The target is a putative PIN family toxin component of a toxin-antitoxin system from Oxalobacteraceae.

Target sequence: MRLVLDTNIVISGLLWHGAPRKLLDLVRLQKAEIFTCEELLAELGRVCGYAKFYKKISAAGINIDMLQQNYSSFTKKIIVSKPVPQLCRDINDDIVLACAAKASADLIVTGDVDLLVMKQYQNIPIIQVTEAVRRIQGTMP

Starting minibinder: QDEDDLKLDVLDFYYDKFPEYSAKLYLQGFDPKNKLDLDKVEKVFSKVAKKEGGDPGEIAQEMYESIAKKRGISAEEVKKQIEALKAKIRAKKQ

A model of the two together, with the target as the first chain:
Amino acid sequence: MRLVLDTNIVISGLLWHGAPRKLLDLVRLQKAEIFTCEELLAELGRVCGYAKFYKKISAAGINIDMLQQNYSSFTKKIIVSKPVPQLCRDINDDIVLACAAKASADLIVTGDVDLLVMKQYQNIPIIQVTEAVRRIQGTMP
Amino acid sequence: QDEDDLKLDVLDFYYDKFPEYSAKLYLQGFDPKNKLDLDKVEKVFSKVAKKEGGDPGEIAQEMYESIAKKRGISAEEVKKQIEALKAKIRAKKQ
Repeated sequence: MRLVLDTNIVISGLLWHGAPRKLLDLVRLQKAEIFTCEELLAELGRVCGYAKFYKKISAAGINIDMLQQNYSSFTKKIIVSKPVPQLCRDINDDIVLACAAKASADLIVTGDVDLLVMKQYQNIPIIQVTEAVRRIQGTMP
Repeated sequence: QDEDDLKLDVLDFYYDKFPEYSAKLYLQGFDPKNKLDLDKVEKVFSKVAKKEGGDPGEIAQEMYESIAKKRGISAEEVKKQIEALKAKIRAKKQ
């Protein structure tokens, strides 16, 4: 099962216990695959610098490069073609959609209402993290 | 499959036990080329336990009891299953 995640799901899974962390653990167990791109990895670096995340990162004794390198180590990077279609209010949401299409993703995983109201993009379902976990666990042998 | 569920239960316990260190433990509990290694995870958690003034052996017993309650089996059976899983991981490295 081939996944693309928005950046808030990724940082939540890397920093806190919860459904996003469970999803990342399933990927490390090789029950699913995450696809990303340079633009999404760059966004992860920027978001890690926000005060609320940076405080958590500093208190844990880690840094932004460790988070990016860790995430890159168990995900698959693809190249997104430019220009990215302008479909959403936020260019970063447009990049998620473009990455998913290029990767031939099975699921787009997000908590963003603007993406969720679309329900799908190019026949790729747009779902919440708890539903993604449920689907992956439902296909485990 | 039961082995993967057991690995997830072990992780969930330690993530909740050491919430201030969960991000660091998550990053250090995995080899960059390995996907998930319980021995490495437990080594990281043991270092944190000692740093926080705890006893790694007592925390491991607490983990067995927590998983045992969740699964409706004895803590001794949980420990046996976890040790068997670690032995399999070590055998694959040989």

All structures and binding effects here are computed predictions, and none is measured experimentally.

## Round 1: positions 26 and 27

Logged Tyr26 to Arg and Leu27 to Met in binder helix 2. Predicted affinity for the target: greatly worsened. In the starting design, Tyr26 lies against target Leu14, Arg21, Leu24 and Arg28, while Leu27 meets target Ile62, Leu67 and Asn70. The mutant cannot be placed reliably, so its contacts are unknown. An arginine may be repelled by the target's arginines, but the methionine could also contribute. The starting design remains the incumbent.

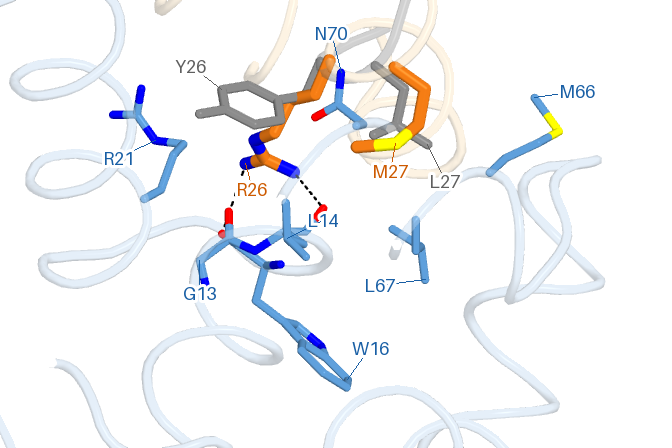
Tyr26 to Arg and Leu27 to Met, with old side chains in gray, new ones in orange, and target residues including Leu14, Arg21, Leu67 and Asn70 in blue. Here and below, any dashes link polar atoms that lie close in one sampled model; some don't hold up in repeat predictions, and the text doesn't count them.

## Round 2: position 7

Predicted consequence of Lys7 to Ile in binder helix 1: greatly strengthened binding. The lysine only grazes target Leu29, whereas isoleucine settles against it, probably giving that leucine a better hydrophobic partner. Elsewhere, binder Asp5 gains a hydrogen bond to target Gln137, and the contacts around target Arg28 rearrange. Ile7 is carried forward in the new incumbent.

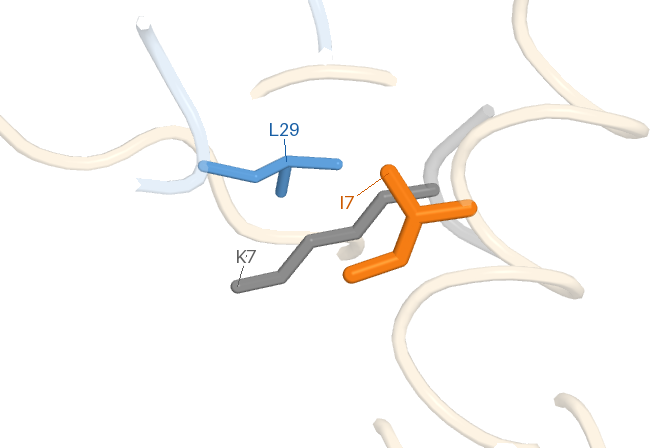
Lys7 to Ile beside target Leu29.

## Round 3: positions 22 and 26

With Ser22 to Asp and Tyr26 to Phe in binder helix 2, the complex is predicted to hold about as well as before. Ser22 hydrogen-bonds to target Arg21. Asp22 bonds to that arginine through its backbone, and adds a salt bridge with target Lys56 and a hydrogen bond to the backbone of target His17.

Phe26 keeps the ring's neighbors and also rests against target Asp25 and Phe74, but lacks the hydroxyl to hydrogen-bond with Asp25. Gains and losses may cancel. The incumbent is unchanged.

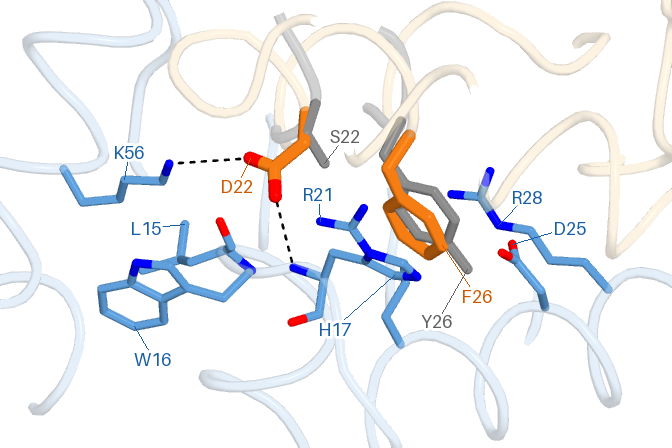
Ser22 to Asp and Tyr26 to Phe, with target His17, Arg21, Asp25, Arg28 and Lys56.

## Round 4: positions 22, 26 and 27

Carrying Ser22 to Asp, Tyr26 to Phe and Leu27 to Val, the binder is expected to attach to the target more firmly. Asp22 again pairs with target Lys56, and Phe26 again reaches target Phe74. Valine retains leucine's contacts with target Ile62, Leu67 and Asn70 and adds Met66.

Only the valine separates this design from round 3, which suggests that a shorter, branched side chain seats helix 2 better, at least alongside Asp22 and Phe26. All three mutations join the incumbent.

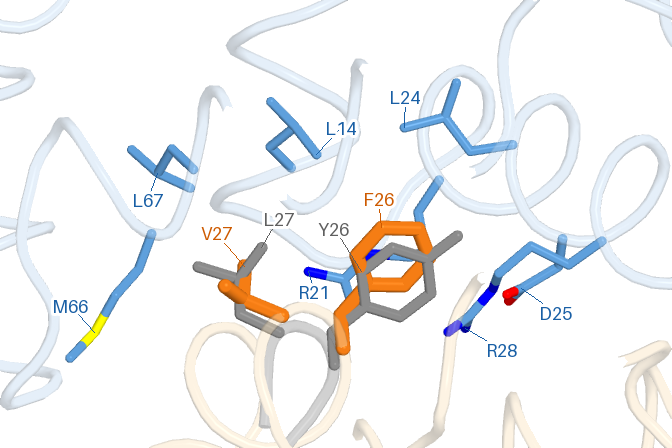
Tyr26 to Phe and Leu27 to Val, with target Leu14, Arg21, Leu24, Arg28, Met66 and Leu67.

## Round 5: positions 2 and 48

Logged Asp2 to Ser near the binder's N-terminus and Val48 to Ile in its helix 3. Predicted affinity: improved. Neither position has a lasting contact with the target before or after, so the contacts do not explain the gain, and neither mutation can be credited alone. Both are carried forward.

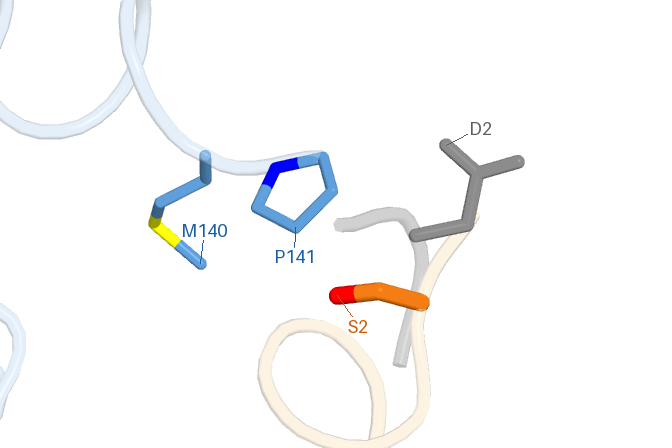
Asp2 to Ser, with target Met140 and Pro141.

## Round 6: positions 14 and 85

Modelled consequence of Tyr14 to Leu in binder helix 1 and Leu85 to Ala in helix 5: weakened binding. Neither site engages the target in either form, although binder Asp4 loses touch with target Met140. Smaller side chains might loosen the binder's own packing, but that is conjecture. The incumbent stays.

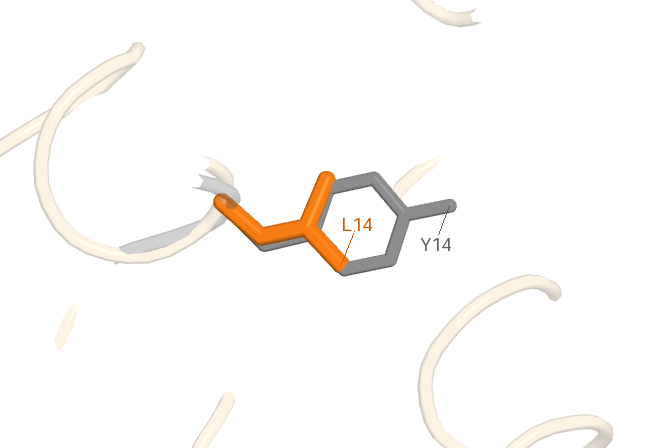
Tyr14 to Leu, with no target residue near enough to draw.

## Round 7: position 39

Owing to Asp39 to Glu in binder helix 3, the complex is predicted to weaken. The mutation keeps the charge and adds a methylene, and neither residue holds a target contact. Elsewhere, binder Pro19 loses its backbone hydrogen bond to target Lys56 and binder Phe30 leaves target Arg28, while binder Leu8 gains packing. Any effect appears indirect, and the incumbent keeps Asp39.

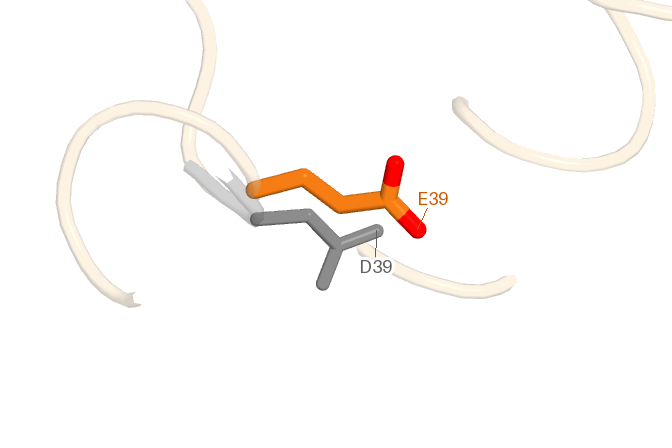
Asp39 to Glu, with the old binder overlaid on the new pose and no target residue in range.

## Round 8: position 26

Carrying Phe26 to Ile, the binder is expected to attach less firmly. The phenyl ring spans target Leu14, Arg21, Leu24, Asp25, Arg28 and Phe74. Of these, isoleucine reaches only the arginines, and its backbone hydrogen bond goes to target Asn70 instead of Arg28. Hydrophobicity alone seems insufficient here, since reaching the nonpolar residues probably takes the length and flat face of a ring. Phe26 stays.

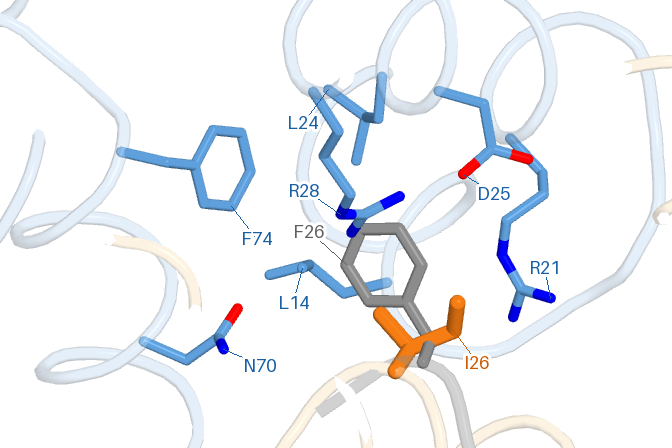
Phe26 to Ile among target Leu14, Arg21, Leu24, Arg28, Asn70 and Phe74.

## Round 9: positions 14, 47 and 54

Logged Tyr14 to Leu in binder helix 1, Lys47 to Ser in helix 3 and Gly54 to Leu in a loop. Computed affinity: worsened. None of these residues, old or new, steadily touches the target, but binder Asp4 and Leu11 part from target Met140 and Asp25, respectively. Replacing a loop glycine can strain a backbone, though this round cannot single out a cause. The incumbent stands.

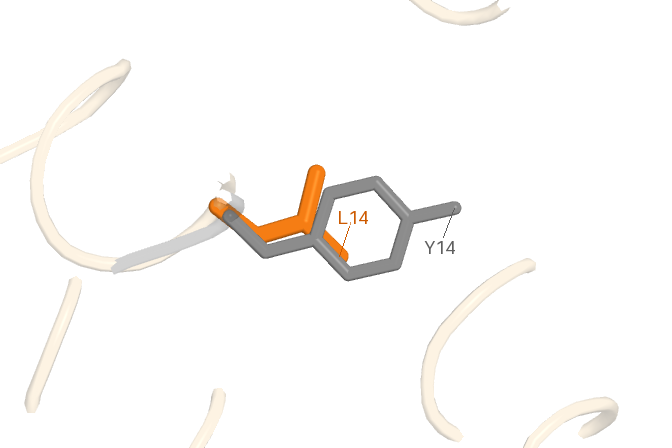
Tyr14 to Leu, with the target too distant to appear.

## Round 10: positions 11 and 21

Predicted consequence of Leu11 to Tyr in binder helix 1 and Tyr21 to Phe in the following loop: weakened binding. Leu11 sits against target Asp25, while the bulkier tyrosine only brushes target Asp25 and Arg28. Either ring at position 21 contacts target Ala60. The visible loss is thus at position 11, but removing the Tyr21 hydroxyl may matter too. Neither mutation is kept.

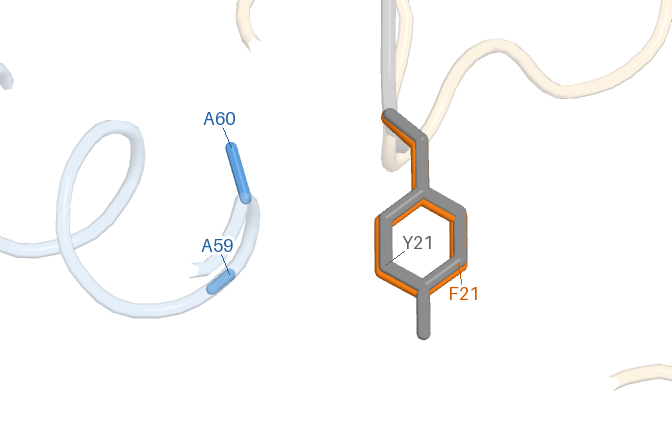
Tyr21 to Phe beside target Ala59 and Ala60.

## Round 11: positions 8, 11 and 22

Owing to Leu8 to Ile, Leu11 to Ile and Asp22 to Asn, the modelled complex weakens sharply. In the incumbent, Asp22 forms salt bridges with target Arg21 and Lys56 and hydrogen-bonds to the backbone of target His17. Asparagine, similar in size but neutral, makes only glancing contact.

In binder helix 1, Ile11 nearly loses target Asp25, while Ile8 keeps target Leu29 and adds Lys22 and Leu26. The lost charge is a plausible cause, although it is not tested alone. The incumbent is retained.

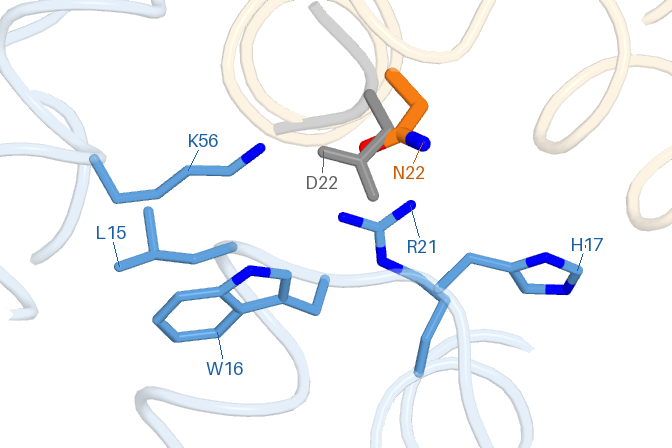
Asp22 to Asn, with target Leu15, Trp16, His17, Arg21 and Lys56.

## Round 12: positions 26 and 30

Carrying Phe26 to Asp and Phe30 to Thr, the binder is predicted to attach far less firmly. Asp26 forms salt bridges with target Arg21 and Arg28, but gives up the ring's packing and puts a negative charge near target Asp25. In the binder loop after helix 2, Thr30 trades contact with target Arg28 and Phe74 for a hydrogen bond to target Asn70.

Binder Asp12 and Asp16 also lose their hydrogen bonds to target His17. The new polar contacts apparently cannot replace what the rings provide, and both mutations are dropped.

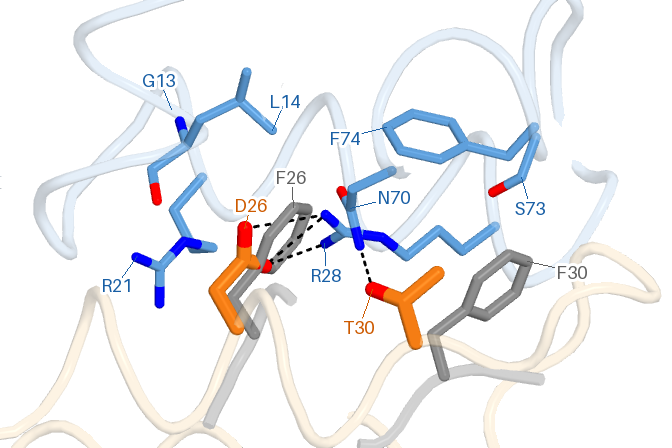
Phe26 to Asp and Phe30 to Thr, with target Leu14, Arg21, Arg28, Asn70 and Phe74.

## Round 13: position 14

Logged Tyr14 to Leu alone. Predicted affinity: roughly maintained. Neither side chain has a steady target contact. This suggests that the losses in rounds 6 and 9 come from the accompanying mutations, alone or in combination with Leu14 in the binder. The incumbent keeps Tyr14.

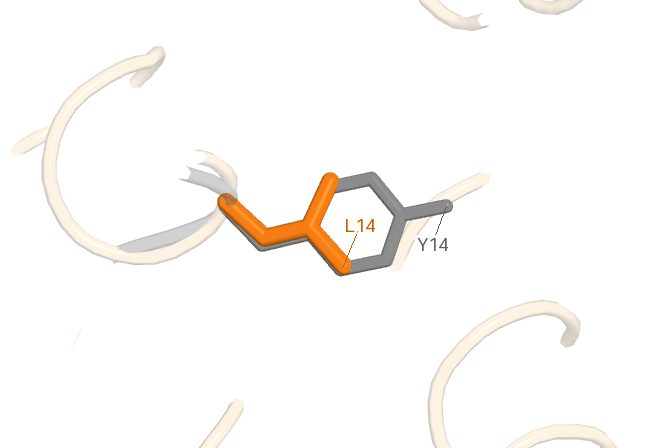
Tyr14 to Leu, without any target residue close enough to show.

## Round 14: positions 42, 44 and 60

Computed consequence of Glu42 to Met and Val44 to Thr in binder helix 3, with Ala60 to Glu in helix 4: weakened binding. All three sites stay off the interface. Binder Pro19 and Gln28 lose target Lys56 and Met66, respectively, while other contacts appear, including binder Val27 with target Ile62. These mixed shifts give no clear explanation. The incumbent stays.

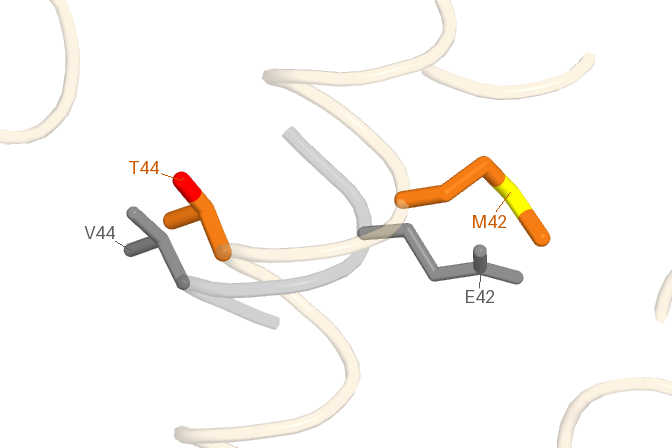
Glu42 to Met and Val44 to Thr, with the old binder overlaid on the new pose and no target residue in range.

## Round 15: positions 15 and 30

Owing to Tyr15 to Gln and Phe30 to Val, the complex is predicted to weaken greatly. Tyr15, in binder helix 1, lies along target His17, Arg21 and Asp25 and hydrogen-bonds to that aspartate. Binder Phe30 covers target Arg28 and Phe74. No dependable bound arrangement emerges for the mutant. Loss of aromatic surface is a likely reason, with each mutation's share unknown. The incumbent keeps both rings.

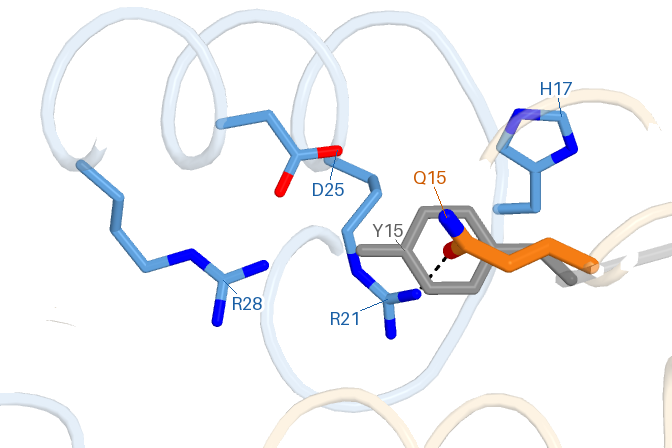
Tyr15 to Gln, with target His17, Arg21, Asp25 and Arg28.

## Round 16: positions 2 and 23

Carrying Ser2 to Ala and Ala23 to Leu, the binder is expected to attach much less firmly. Ala2 merely skims target Pro141, where serine has no steady contact. In helix 2, Ala23 touches target Leu15, and leucine extends to target Lys56, Ile57, Ala60 and Ile62 as well.

Its neighbors give ground, however: binder Pro19, Lys24 and Phe26 lose target Lys56, Ile62 and Asp25, respectively. The larger side chain may wedge the helix out of place, so more contacts at one position need not mean a better fit. Neither mutation is adopted.

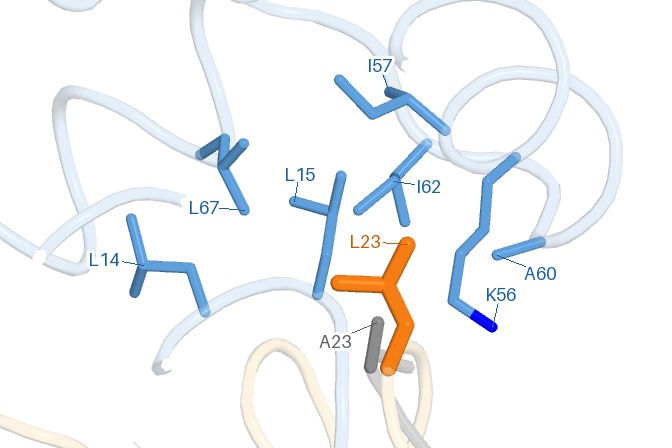
Ala23 to Leu, with target Leu15, Lys56, Ile57, Ala60 and Ile62.

## Round 17: position 29

Logged Gly29 to Ala in the binder loop after helix 2. Predicted affinity: about the same. Neither residue engages the target. Binder Tyr15 loses its packing against target Asp25, but the added methyl seems tolerated overall. The incumbent keeps Gly29.

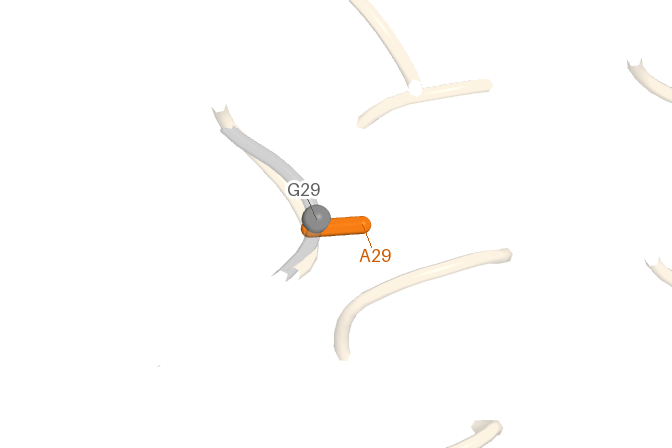
Gly29 to Ala, with no target residue near enough to draw.

## The resulting design

The best design is the incumbent from round 5, carrying Asp2 to Ser, Lys7 to Ile, Ser22 to Asp, Tyr26 to Phe, Leu27 to Val and Val48 to Ile. It is predicted to bind far better than the start, and its interface is modelled with confidence.

Final sequence: QSEDDLILDVLDFYYDKFPEYDAKLFVQGFDPKNKLDLDKVEKVFSKIAKKEGGDPGEIAQEMYESIAKKRGISAEEVKKQIEALKAKIRAKKQ

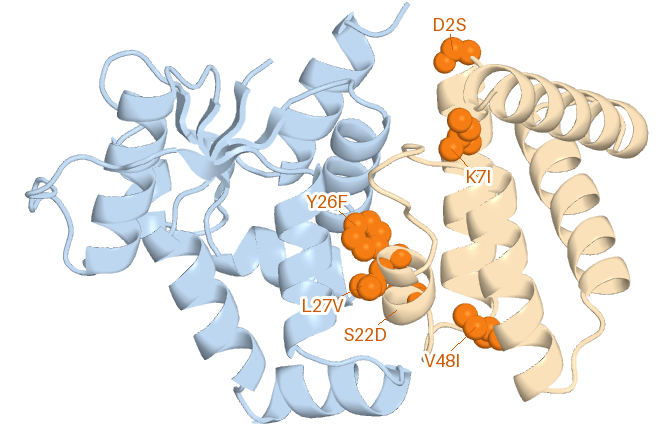
The whole final complex, with the target in pale blue, the binder in pale orange and side chains that differ from the start as orange spheres.

## What this target wants from a binder

The predictions favor an interface carried by binder helices 1 and 2 and their adjoining loops. On helix 1, they favor aliphatic side chains at positions 7 and 8 against target Leu29, with Ile7 the clearest single gain. The best design also keeps Leu11 and Tyr15 against target Asp25, and the acidic Asp12 and Asp16 at target His17, though these aspartates are never varied.

On helix 2, the favored combination is an aspartate at 22 between target Arg21 and Lys56, a small residue at 23 against target Leu15, an aromatic ring at 26 reaching target Leu14, Leu24 and Phe74, and a compact valine at 27 beside target Met66. Binder Phe30 extends the aromatic surface over target Arg28. The evidence is most direct for positions 26 and 27, since the others change only in combination.

The predictions argue against replacing the ring at 26 with isoleucine and, from combined mutations, against a charge at 26, a neutral amide at 22, bulk at 23 or loss of the rings at 15 and 30. Positions away from the interface also call for care, as even Asp39 to Glu lowers predicted affinity.